Antibody Fv variants against an HPr-rel-A system PqqD family protein from Ignavibacteria

Target sequence: MTNYKLSSNLAISDNGFLFLSTTGETFTVNDIAKVVLMDLKNDINYKSIFDKLLKEYEVEEKILERDLEDFFNQLNVYNLLEEK

Starting Fv, with VH and VL each numbered sequentially: VH: QVQLVQSGAEVKKPGSSVKVSCKASGGTISYDPNSWVRQAPGQGLEWMGWIIPSPGLTNYAQKFQGRVIITADESSNTAYMELNSLKSEDTAVYYCAKDRDDDSFITINLLSGLFEIWGQGTMVTVSS VL: DIVLTQTPLSLPVSLGDQASISCRSSQSYEFYQRNEGFHWYLQKPGQSPKLLIYKASNRASGVPDRFSGSGSGTDFTLKISRVEAEDLGVYFCSQPHSDLDLTFGAGTKLELK

A model of the two together, with the target as the first chain:
Amino acid sequence: MTNYKLSSNLAISDNGFLFLSTTGETFTVNDIAKVVLMDLKNDINYKSIFDKLLKEYEVEEKILERDLEDFFNQLNVYNLLEEK
Amino acid sequence: QVQLVQSGAEVKKPGSSVKVSCKASGGTISYDPNSWVRQAPGQGLEWMGWIIPSPGLTNYAQKFQGRVIITADESSNTAYMELNSLKSEDTAVYYCAKDRDDDSFITINLLSGLFEIWGQGTMVTVSS
Amino acid sequence: DIVLTQTPLSLPVSLGDQASISCRSSQSYEFYQRNEGFHWYLQKPGQSPKLLIYKASNRASGVPDRFSGSGSGTDFTLKISRVEAEDLGVYFCSQPHSDLDLTFGAGTKLELK
């Protein structure tokens, strides 16, 4: 995960709308996911993202651990990540 | 579990309008398509359009352009479909439908036209 | 516009029969990585439609393994290995197209002989 970045073909709108130009696929994300994507775009590492979310939101650590890992897995499955 | 509960049956006259509500519980409507599908008696399913409430993006089937207005109120977690200039052939059951709600703290959804969750349907009868 | 042509429109069966329902799209679905947008629904009398198969071949939660979906490109098939009474109803295929509009097939009524 620390060796990956967002695909250069992925456009992210301010309102949480994603477009992958190579496939034409369109995605929606919630507000938390938008925060994570912007952090990834600014090259913020996984641990820093995790710690930020745990501090700033009312979320249990176990839930955040599961959901952030699942989110990155979904990004990979959808081909939204590239190796650095 | 996300559930969709629709407003009750309506009887309308030709030329009038109808507005059907669809209230979601157990999940938010904000970040994925909330679609409307109708079914005339004895007929198949006909997609009408969708709204993604955040950011308020809509997409309407060409057949209904100019007659359908799909809106949402995020504070009440309710989507609405309004159909104007009603005709007798608009007599149908109107369904709201959406993809399964992901109750994850962090969510991503591919827009694939998947309807895992359906409202109970609202019968709209247009007759003189 | 995409047209989904289902065959047959009516499929009379005896309980325990194998059933096969076809759905052909007028255009190849390239926009959503082939099968991502192709789904099957079952509607029983007086009920809302219920998701059966998503992404051409994946069974929705609670769907028995006697149901299977297959296909790609323009040709998709739903099979029931042994028809049970609870399987009777109307089957619809669906597919989005390039402007995110959605199309349903006309339906296949699975009914007793």

All structures and binding outcomes described here were predicted by computation, and none came from an assay.

Variant 1. Relative to the starting parent, lysine in place of VH Leu57, asparagine in place of VH Thr107 and phenylalanine in place of VH Leu110 made the predicted interaction weaker. In CDR-H3, VH Asn107 kept its backbone hydrogen bonds with target Asn30 but lost the side-chain bond. VH Lys57 (CDR-H2) still lay against target Phe17, and VH Phe110 against target Glu25, Phe27 and Tyr78. These small differences did not identify a cause.

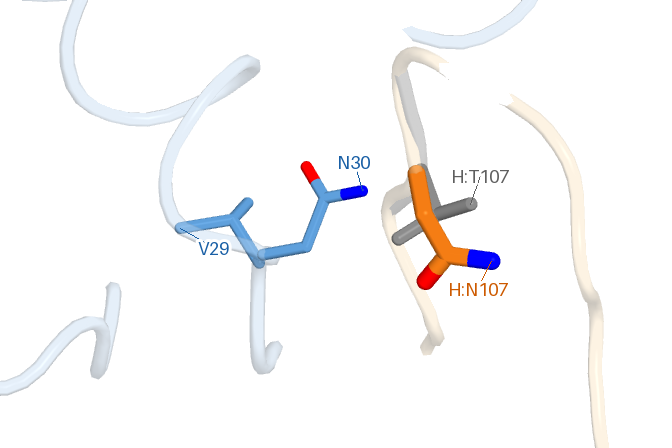
Asparagine in place of VH Thr107 near target Val29 and Asn30, with the old side chain gray, the new one orange and target residues blue. Dashes in these pictures mark polar contacts in a single prediction; the text goes by what most predictions agree on, which may be fewer bonds.

Variant 2. For glycine in place of VH Phe105, serine in place of VH Ile106, tyrosine in place of VH Asn109 and glycine in place of VL Phe31, the computed binding verdict was strongly unfavorable. VH Phe105 had rested on target Ile32, Tyr57, Val59, Leu64 and Asp67, and VH Ile106 on target Ile32, Ala33, Leu68 and Phe71. These contacts vanished and the pose shifted, suggesting that this largely hydrophobic surface needed nonpolar bulk.

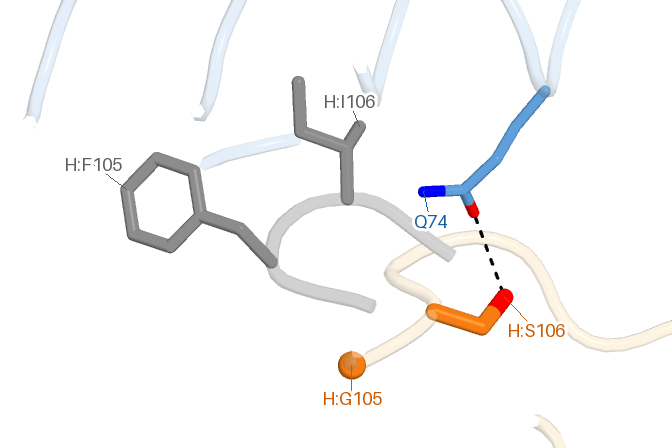
Glycine and serine in place of VH Phe105 and Ile106, with target Gln74 and the parent overlaid on the new pose.

Variant 3. Swapped into the parent, histidine in place of VH Ser104 and glutamine in place of both VH Ile106 and Ile108 greatly impaired predicted binding. VH Ile108 had contacted target Phe27, Val29, Phe71, Gln74 and Tyr78. In a shifted pose, the glutamines left both hydrophobic sites and made backbone bonds with target Asn30 and Thr28. A new bond from VH His104 to target Asp67 apparently could not compensate.

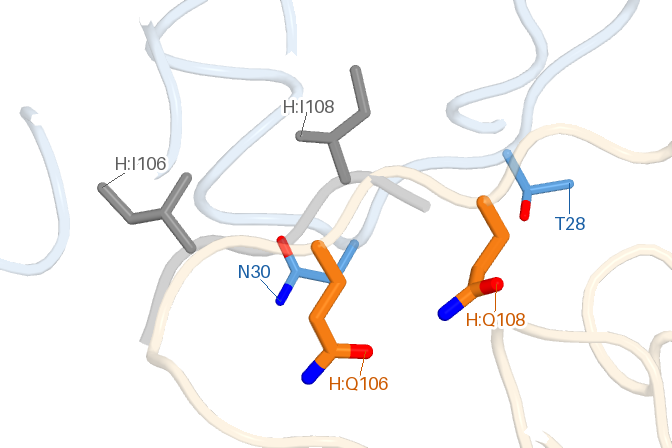
Glutamine in place of VH Ile106 and Ile108, with target Thr28 and Asn30 and the parent overlaid on the new pose.

Variant 4. Compared with the parent, tryptophan in place of VH Asp32, valine in place of VH Ser104, threonine in place of VH Phe105 and valine in place of VH Ile108 made the predicted interaction much weaker. No reliable binding arrangement emerged. Shrinking the well-packed side chains at VH 105 and 108 may have contributed.

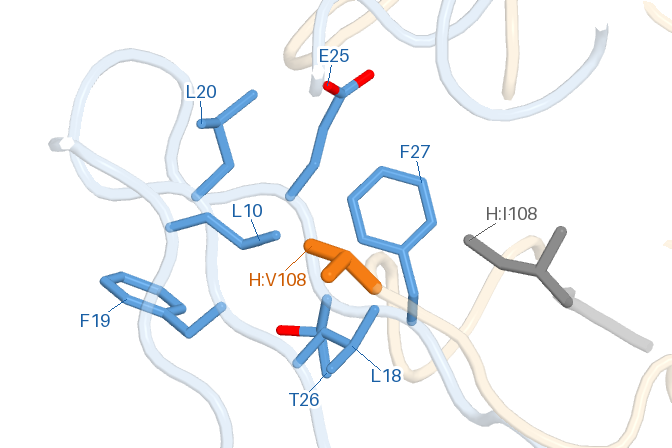
Valine in place of VH Ile108, overlaid on the parent's pose, with target Leu18, Phe19 and Phe27 among the residues drawn.

Variant 5. With leucine in place of VH Phe105 and tryptophan in place of VH Ile108, the modelled verdict was unfavorable. VH Leu105 exchanged target Ile32, Tyr57 and Leu64 for Ile63. VH Trp108 additionally reached target Leu18, Leu75 and Leu80 and hydrogen-bonded to Gln74, but VH Leu110 lost target Tyr78. The large indole may have crowded its neighbor.

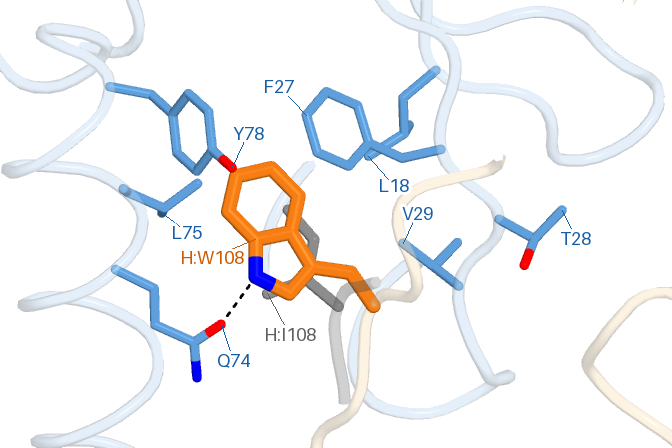
Tryptophan in place of VH Ile108 among target Leu18, Phe27, Gln74, Leu75 and Tyr78.

Variant 6. Introducing glycine in place of both VH Phe105 and VL Phe31, with leucine in place of VH Ile108, impaired predicted binding. VH Leu108 stayed in the aromatic site, trading target Val29 for Leu75 and Leu80. VH Gly105 retained only a backbone bond to target Asn30. Its lost packing seemed the likelier cost, since VL Phe31 (CDR-L1) had only grazed the target.

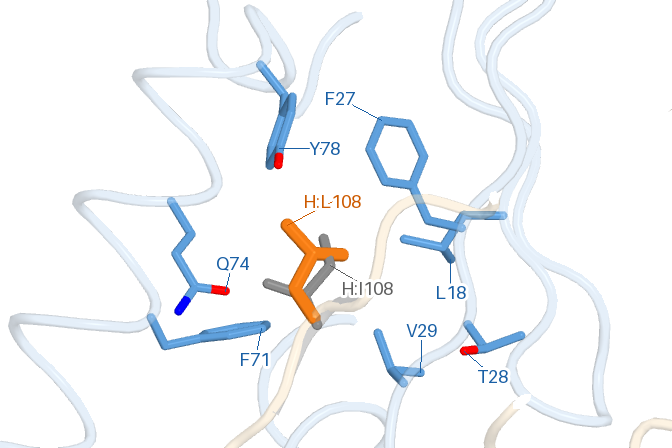
Leucine in place of VH Ile108 among target Phe27, Val29, Phe71 and Tyr78.

Variant 7. Relative to the parent, phenylalanine in place of VH Leu57 and alanine in place of VH Thr107 left the predicted interaction about as strong. VH Phe57 still met target Phe17. VH Ala107 kept the backbone bonds with target Asn30, so the threonine hydroxyl appeared dispensable. Neither mutation was retained.

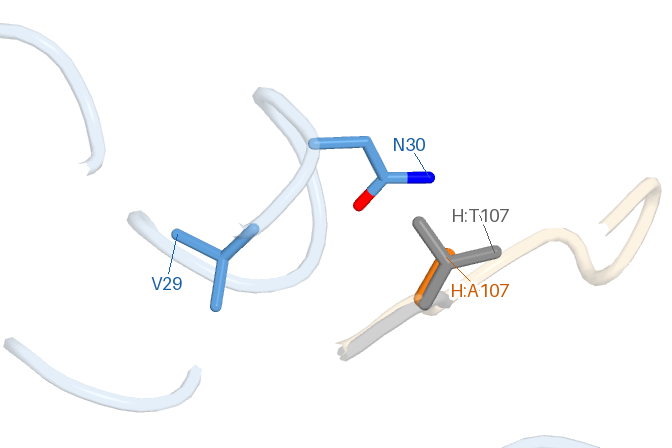
Alanine in place of VH Thr107 beside target Val29 and Asn30.

Variant 8. For asparagine in place of VH Asp32 and tyrosine in place of VH Asn109, the computed verdict was favorable. The contacts did not explain this: VH 32 (CDR-H1) still only brushed target Thr28, and VH 109 kept its backbone pairing with that residue. This variant became the parent.

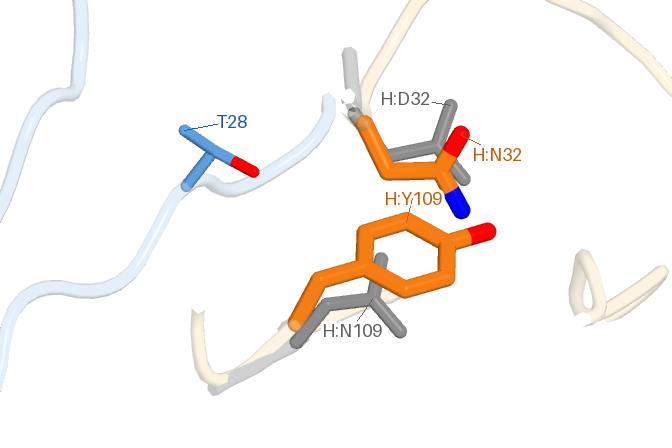
Asparagine and tyrosine in place of VH Asp32 and Asn109, with target Thr28.

Variant 9. Swapped into the new parent, aspartate in place of VH Pro55 and proline in place of VH Phe105 severely impaired predicted binding. The complex could not be modelled with confidence. VH Phe105 had made backbone bonds to target Asn30 and Asp67, which a rigid proline lacking an amide hydrogen might disrupt. The added charge near target Asn15 could also have mattered.

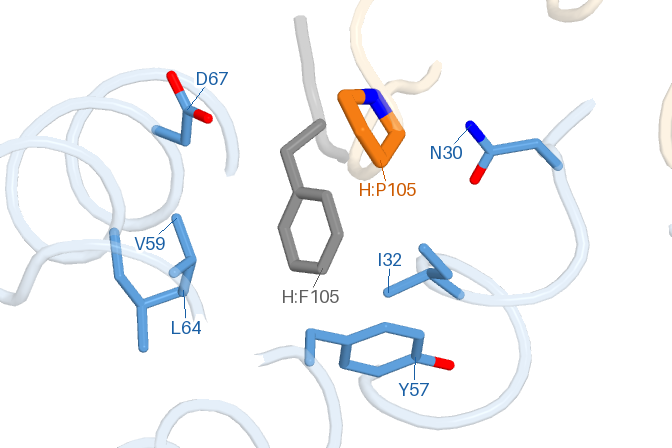
Proline in place of VH Phe105, with target Asn30, Ile32, Tyr57, Val59, Leu64 and Asp67.

Variant 10. Against the parent, leucine in place of VL Phe31 and histidine in place of VL Tyr32 made the predicted interaction neither clearly stronger nor weaker. Both positions had lain at the interface edge near target Thr23 and Glu25. VL His32 settled against Glu25 while VL Leu31 remained peripheral. The parent was kept.

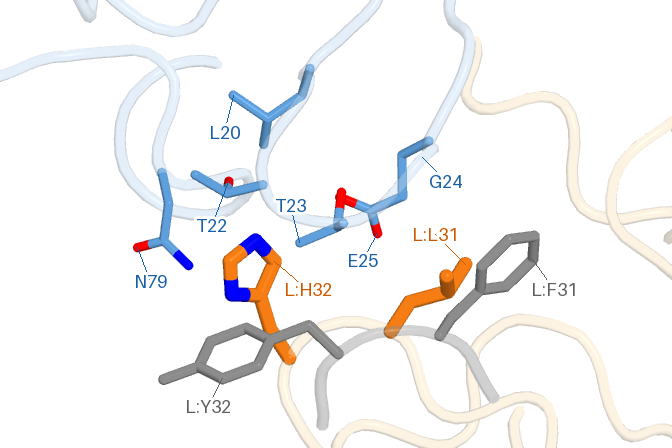
Leucine and histidine in place of VL Phe31 and Tyr32 near target Thr23, Gly24 and Glu25.

Variant 11. With methionine in place of VH Leu57, leucine in place of VH Thr107, glutamate in place of VH Ile108 and phenylalanine in place of VH Leu111, the computed verdict was strongly unfavorable. No dependable pose was found. A carboxylate in the aromatic site of VH 108 would be costly to bury, although the other mutations were not excluded as causes.

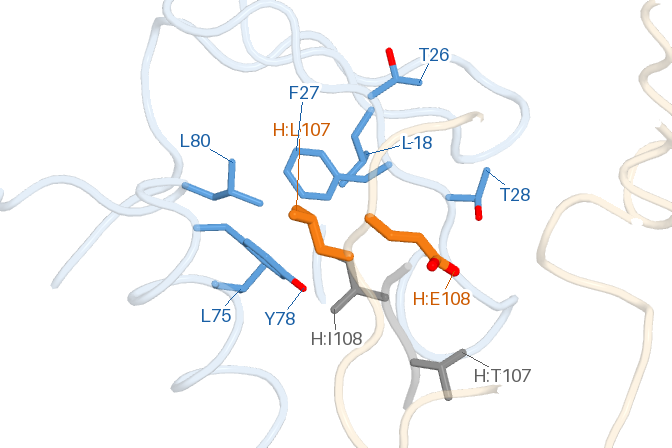
Leucine and glutamate in place of VH Thr107 and Ile108, overlaid on the parent's pose, with target Phe27, Leu75 and Tyr78.

Variant 12. Introducing glutamate in place of VH Leu57 and leucine in place of both VH Phe105 and Ile108 boosted predicted binding. VH Glu57 kept target Phe17 and added a hydrogen bond to Asn15. VH Leu105 preserved its backbone bonds and lay on target Val59, Ile63 and Asp67, while VH Leu108 exchanged target Val29 for Leu80. A polar gain alongside continued hydrophobic packing could explain the result, though no mutation was isolated. All three were carried forward.

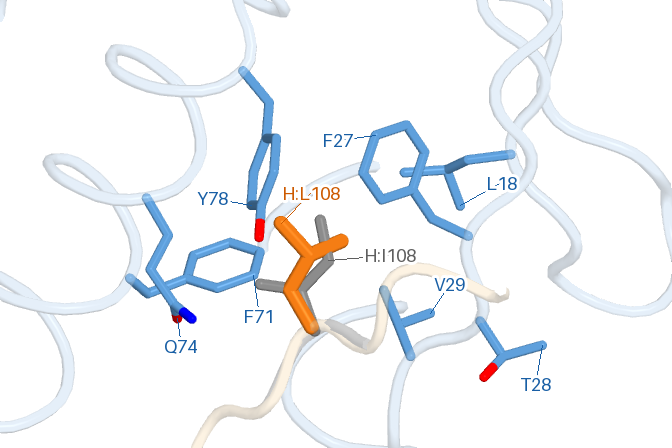
Leucine in place of VH Ile108 among target Leu18, Phe27, Phe71 and Tyr78.

Variant 13. Relative to this parent, tryptophan in place of VH Tyr109, phenylalanine in place of VL Tyr32, histidine in place of VL Lys55 and lysine in place of VL Leu100 made the predicted interaction far weaker. VH Trp109 stayed paired with target Thr28 and gained Val29 and Asn30, and VL 32 moved from target Glu25 to Gly24. The other two positions had made little contact. These shifts did not account for so large a loss.

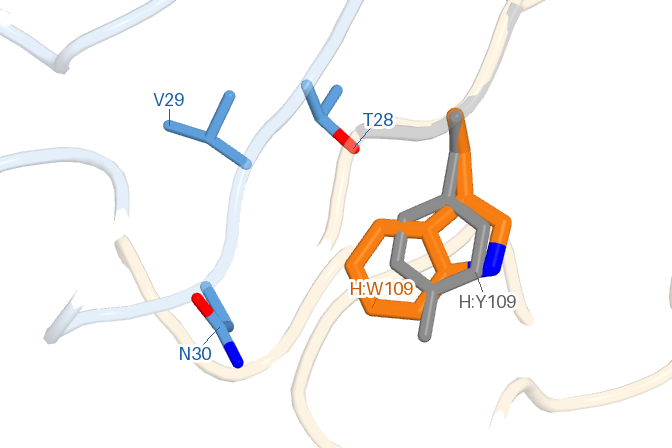
Tryptophan in place of VH Tyr109 beside target Thr28, Val29 and Asn30.

Variant 14. For aspartate in place of VH Tyr31, glutamate in place of VH Pro55, lysine in place of VH Leu108 and tyrosine in place of VH Leu110, the modelled verdict was strongly unfavorable. The binder could not be placed reliably. Plausible liabilities included a charge in the hydrophobic site of VH 108 and an acid at VH 31, where tyrosine had hydrogen-bonded to target Asp31.

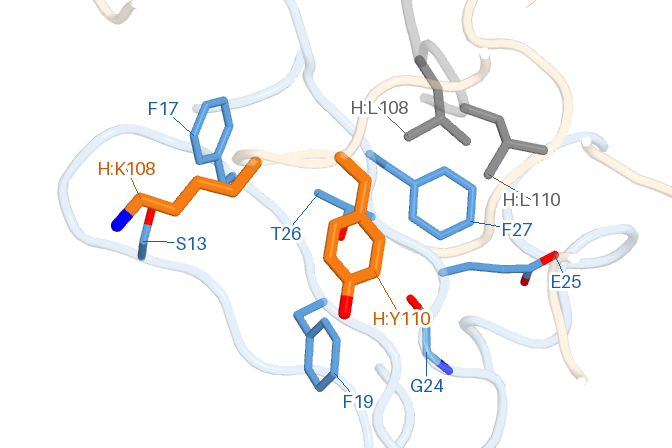
Lysine and tyrosine in place of VH Leu108 and Leu110, overlaid on the parent's pose, with target Glu25, Thr26 and Phe27.

Variant 15. Swapped into the parent, alanine in place of VH Pro55, isoleucine in place of VH Leu111, histidine in place of VL Tyr32 and leucine in place of VL Pro96 boosted predicted binding. VH Ala55 gained a backbone bond to target Asn15, possibly through the amide hydrogen that proline lacks. VH Ile111 kept target Thr26 and Thr28, and its β-branching may have suited pairing with that strand. VL His32 remained on target Glu25, and VL Leu96 made no steady contact. Elsewhere, VH Thr107 and Leu108 gained bonds to target Asn30 and Gln74, respectively, while VH Tyr31 lost target Asp31. All four mutations entered the parent.

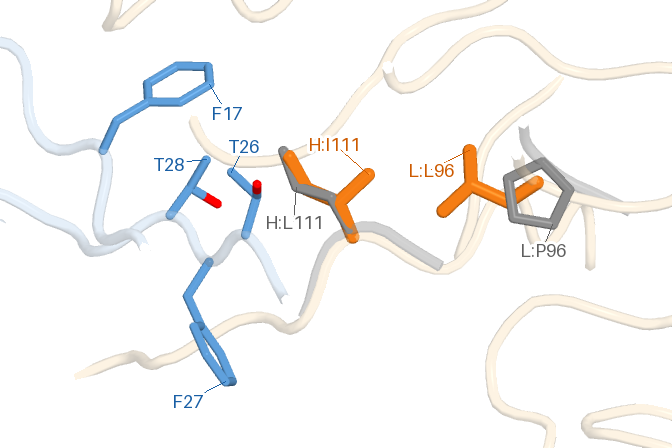
Isoleucine in place of VH Leu111 and leucine in place of VL Pro96, with target Phe17, Thr26, Phe27 and Thr28.

Variant 16. Compared with the parent, glycine in place of both VH Leu105 and VL Phe31, serine in place of VH Ile106 and methionine in place of VH Thr107 made the predicted interaction weaker. VH 105 and 106 lost their packing, and the salt bridge from VL Arg34 to target Glu25 disappeared. VH Met107 took over target Ile32, Ala33, Asp67 and Phe71, which may have limited the damage.

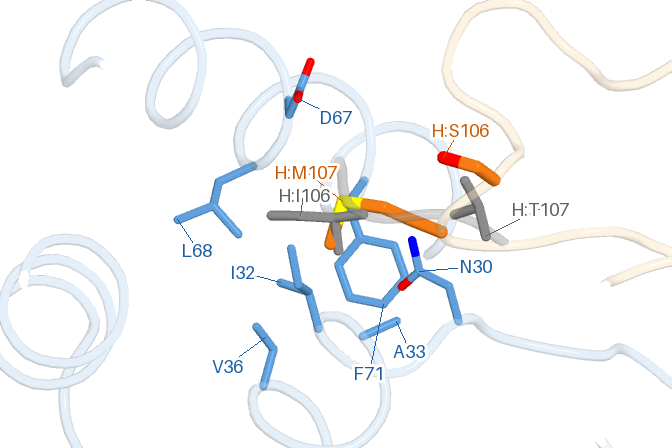
Serine and methionine in place of VH Ile106 and Thr107 near target Asn30, Ile32, Ala33 and Phe71.

Variant 17. With phenylalanine in place of VH Tyr31 and threonine in place of VH Ile111, the computed verdict was strongly unfavorable. VH Phe31 reproduced the tyrosine's contacts. VH Thr111 added a bond to the backbone of target Thr26 but no longer covered Thr28, and VH Leu108 lost target Leu80. Reduced nonpolar cover may have contributed, but it hardly explained the size of the drop.

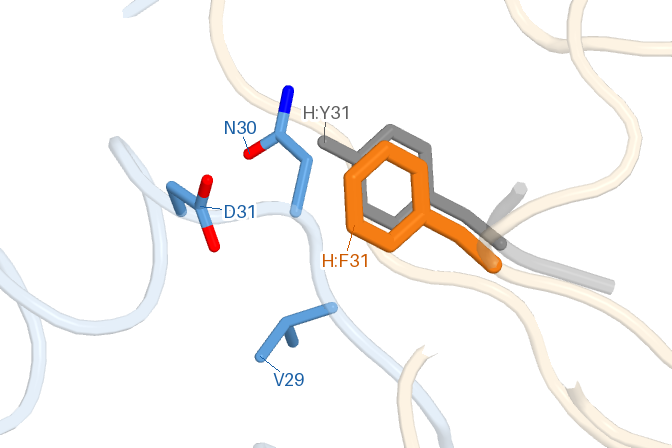
Phenylalanine in place of VH Tyr31 beside target Val29, Asn30 and Asp31.

Variant 18. Introducing glycine in place of both VH Leu105 and VL Phe31, with leucine in place of both VH Ile111 and Phe115, impaired predicted binding. VH 111 kept its contacts, and VH 115 made no steady ones before or after. VH Gly105 gave up target Val59, Ile63 and Asp67, VL Gly31 loosened from target Thr23 and Gly24, and VH Leu108 lost target Phe71. Diminished packing was again the probable cause.

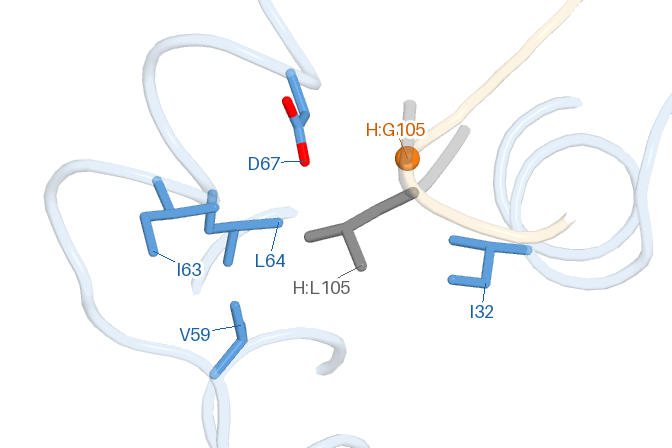
Glycine in place of VH Leu105 near target Val59, Ile63, Leu64 and Asp67.

Variant 15 was the best design overall, with a confidently modelled interface and predicted binding far better than the start. It combined the mutations of variants 8, 12 and 15.

Final Fv sequence: VH: QVQLVQSGAEVKKPGSSVKVSCKASGGTISYNPNSWVRQAPGQGLEWMGWIIPSAGETNYAQKFQGRVIITADESSNTAYMELNSLKSEDTAVYYCAKDRDDDSLITLYLISGLFEIWGQGTMVTVSS VL: DIVLTQTPLSLPVSLGDQASISCRSSQSYEFHQRNEGFHWYLQKPGQSPKLLIYKASNRASGVPDRFSGSGSGTDFTLKISRVEAEDLGVYFCSQLHSDLDLTFGAGTKLELK

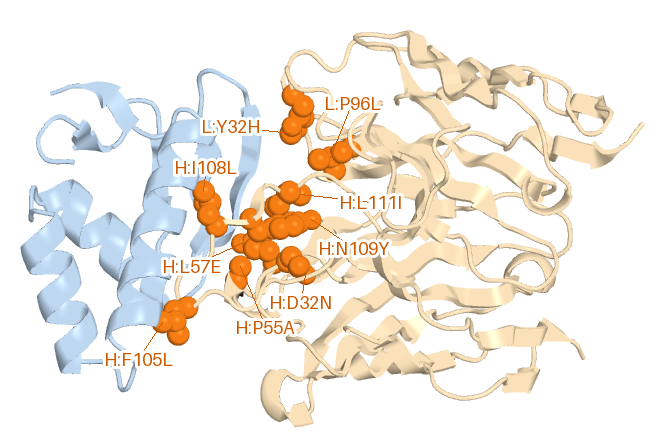
The final complex, with the target pale blue, the binder pale orange and side chains that differ from the start shown as orange spheres.

The predictions favored a CDR-H3 that paired its backbone, through VH 107, 109 and 111, with target Asn30, Thr28 and Thr26, while presenting nonpolar side chains to the neighboring helices. These were leucine or phenylalanine at VH 105 by target Val59 and Asp67, isoleucine at VH 106 against target Ile32, Ala33, Leu68 and Phe71, and leucine or isoleucine at VH 108 among target Phe27, Phe71 and Tyr78. Leucine at VH 110 and isoleucine or leucine at VH 111 covered the target strand. Around this core, the favored design kept VH Tyr31 by target Asn30, offered hydrogen bonds to target Asn15 from VH Ala55 and Glu57, and paired VL Arg34 with target Glu25.

Predicted binding fell in variants with glycine, proline or threonine at VH 105, polar residues at VH 106 or 111, a polar, charged, smaller or very bulky residue at VH 108, or an acid at VH 55. Because mutations always came in groups, these preferences remained inferences.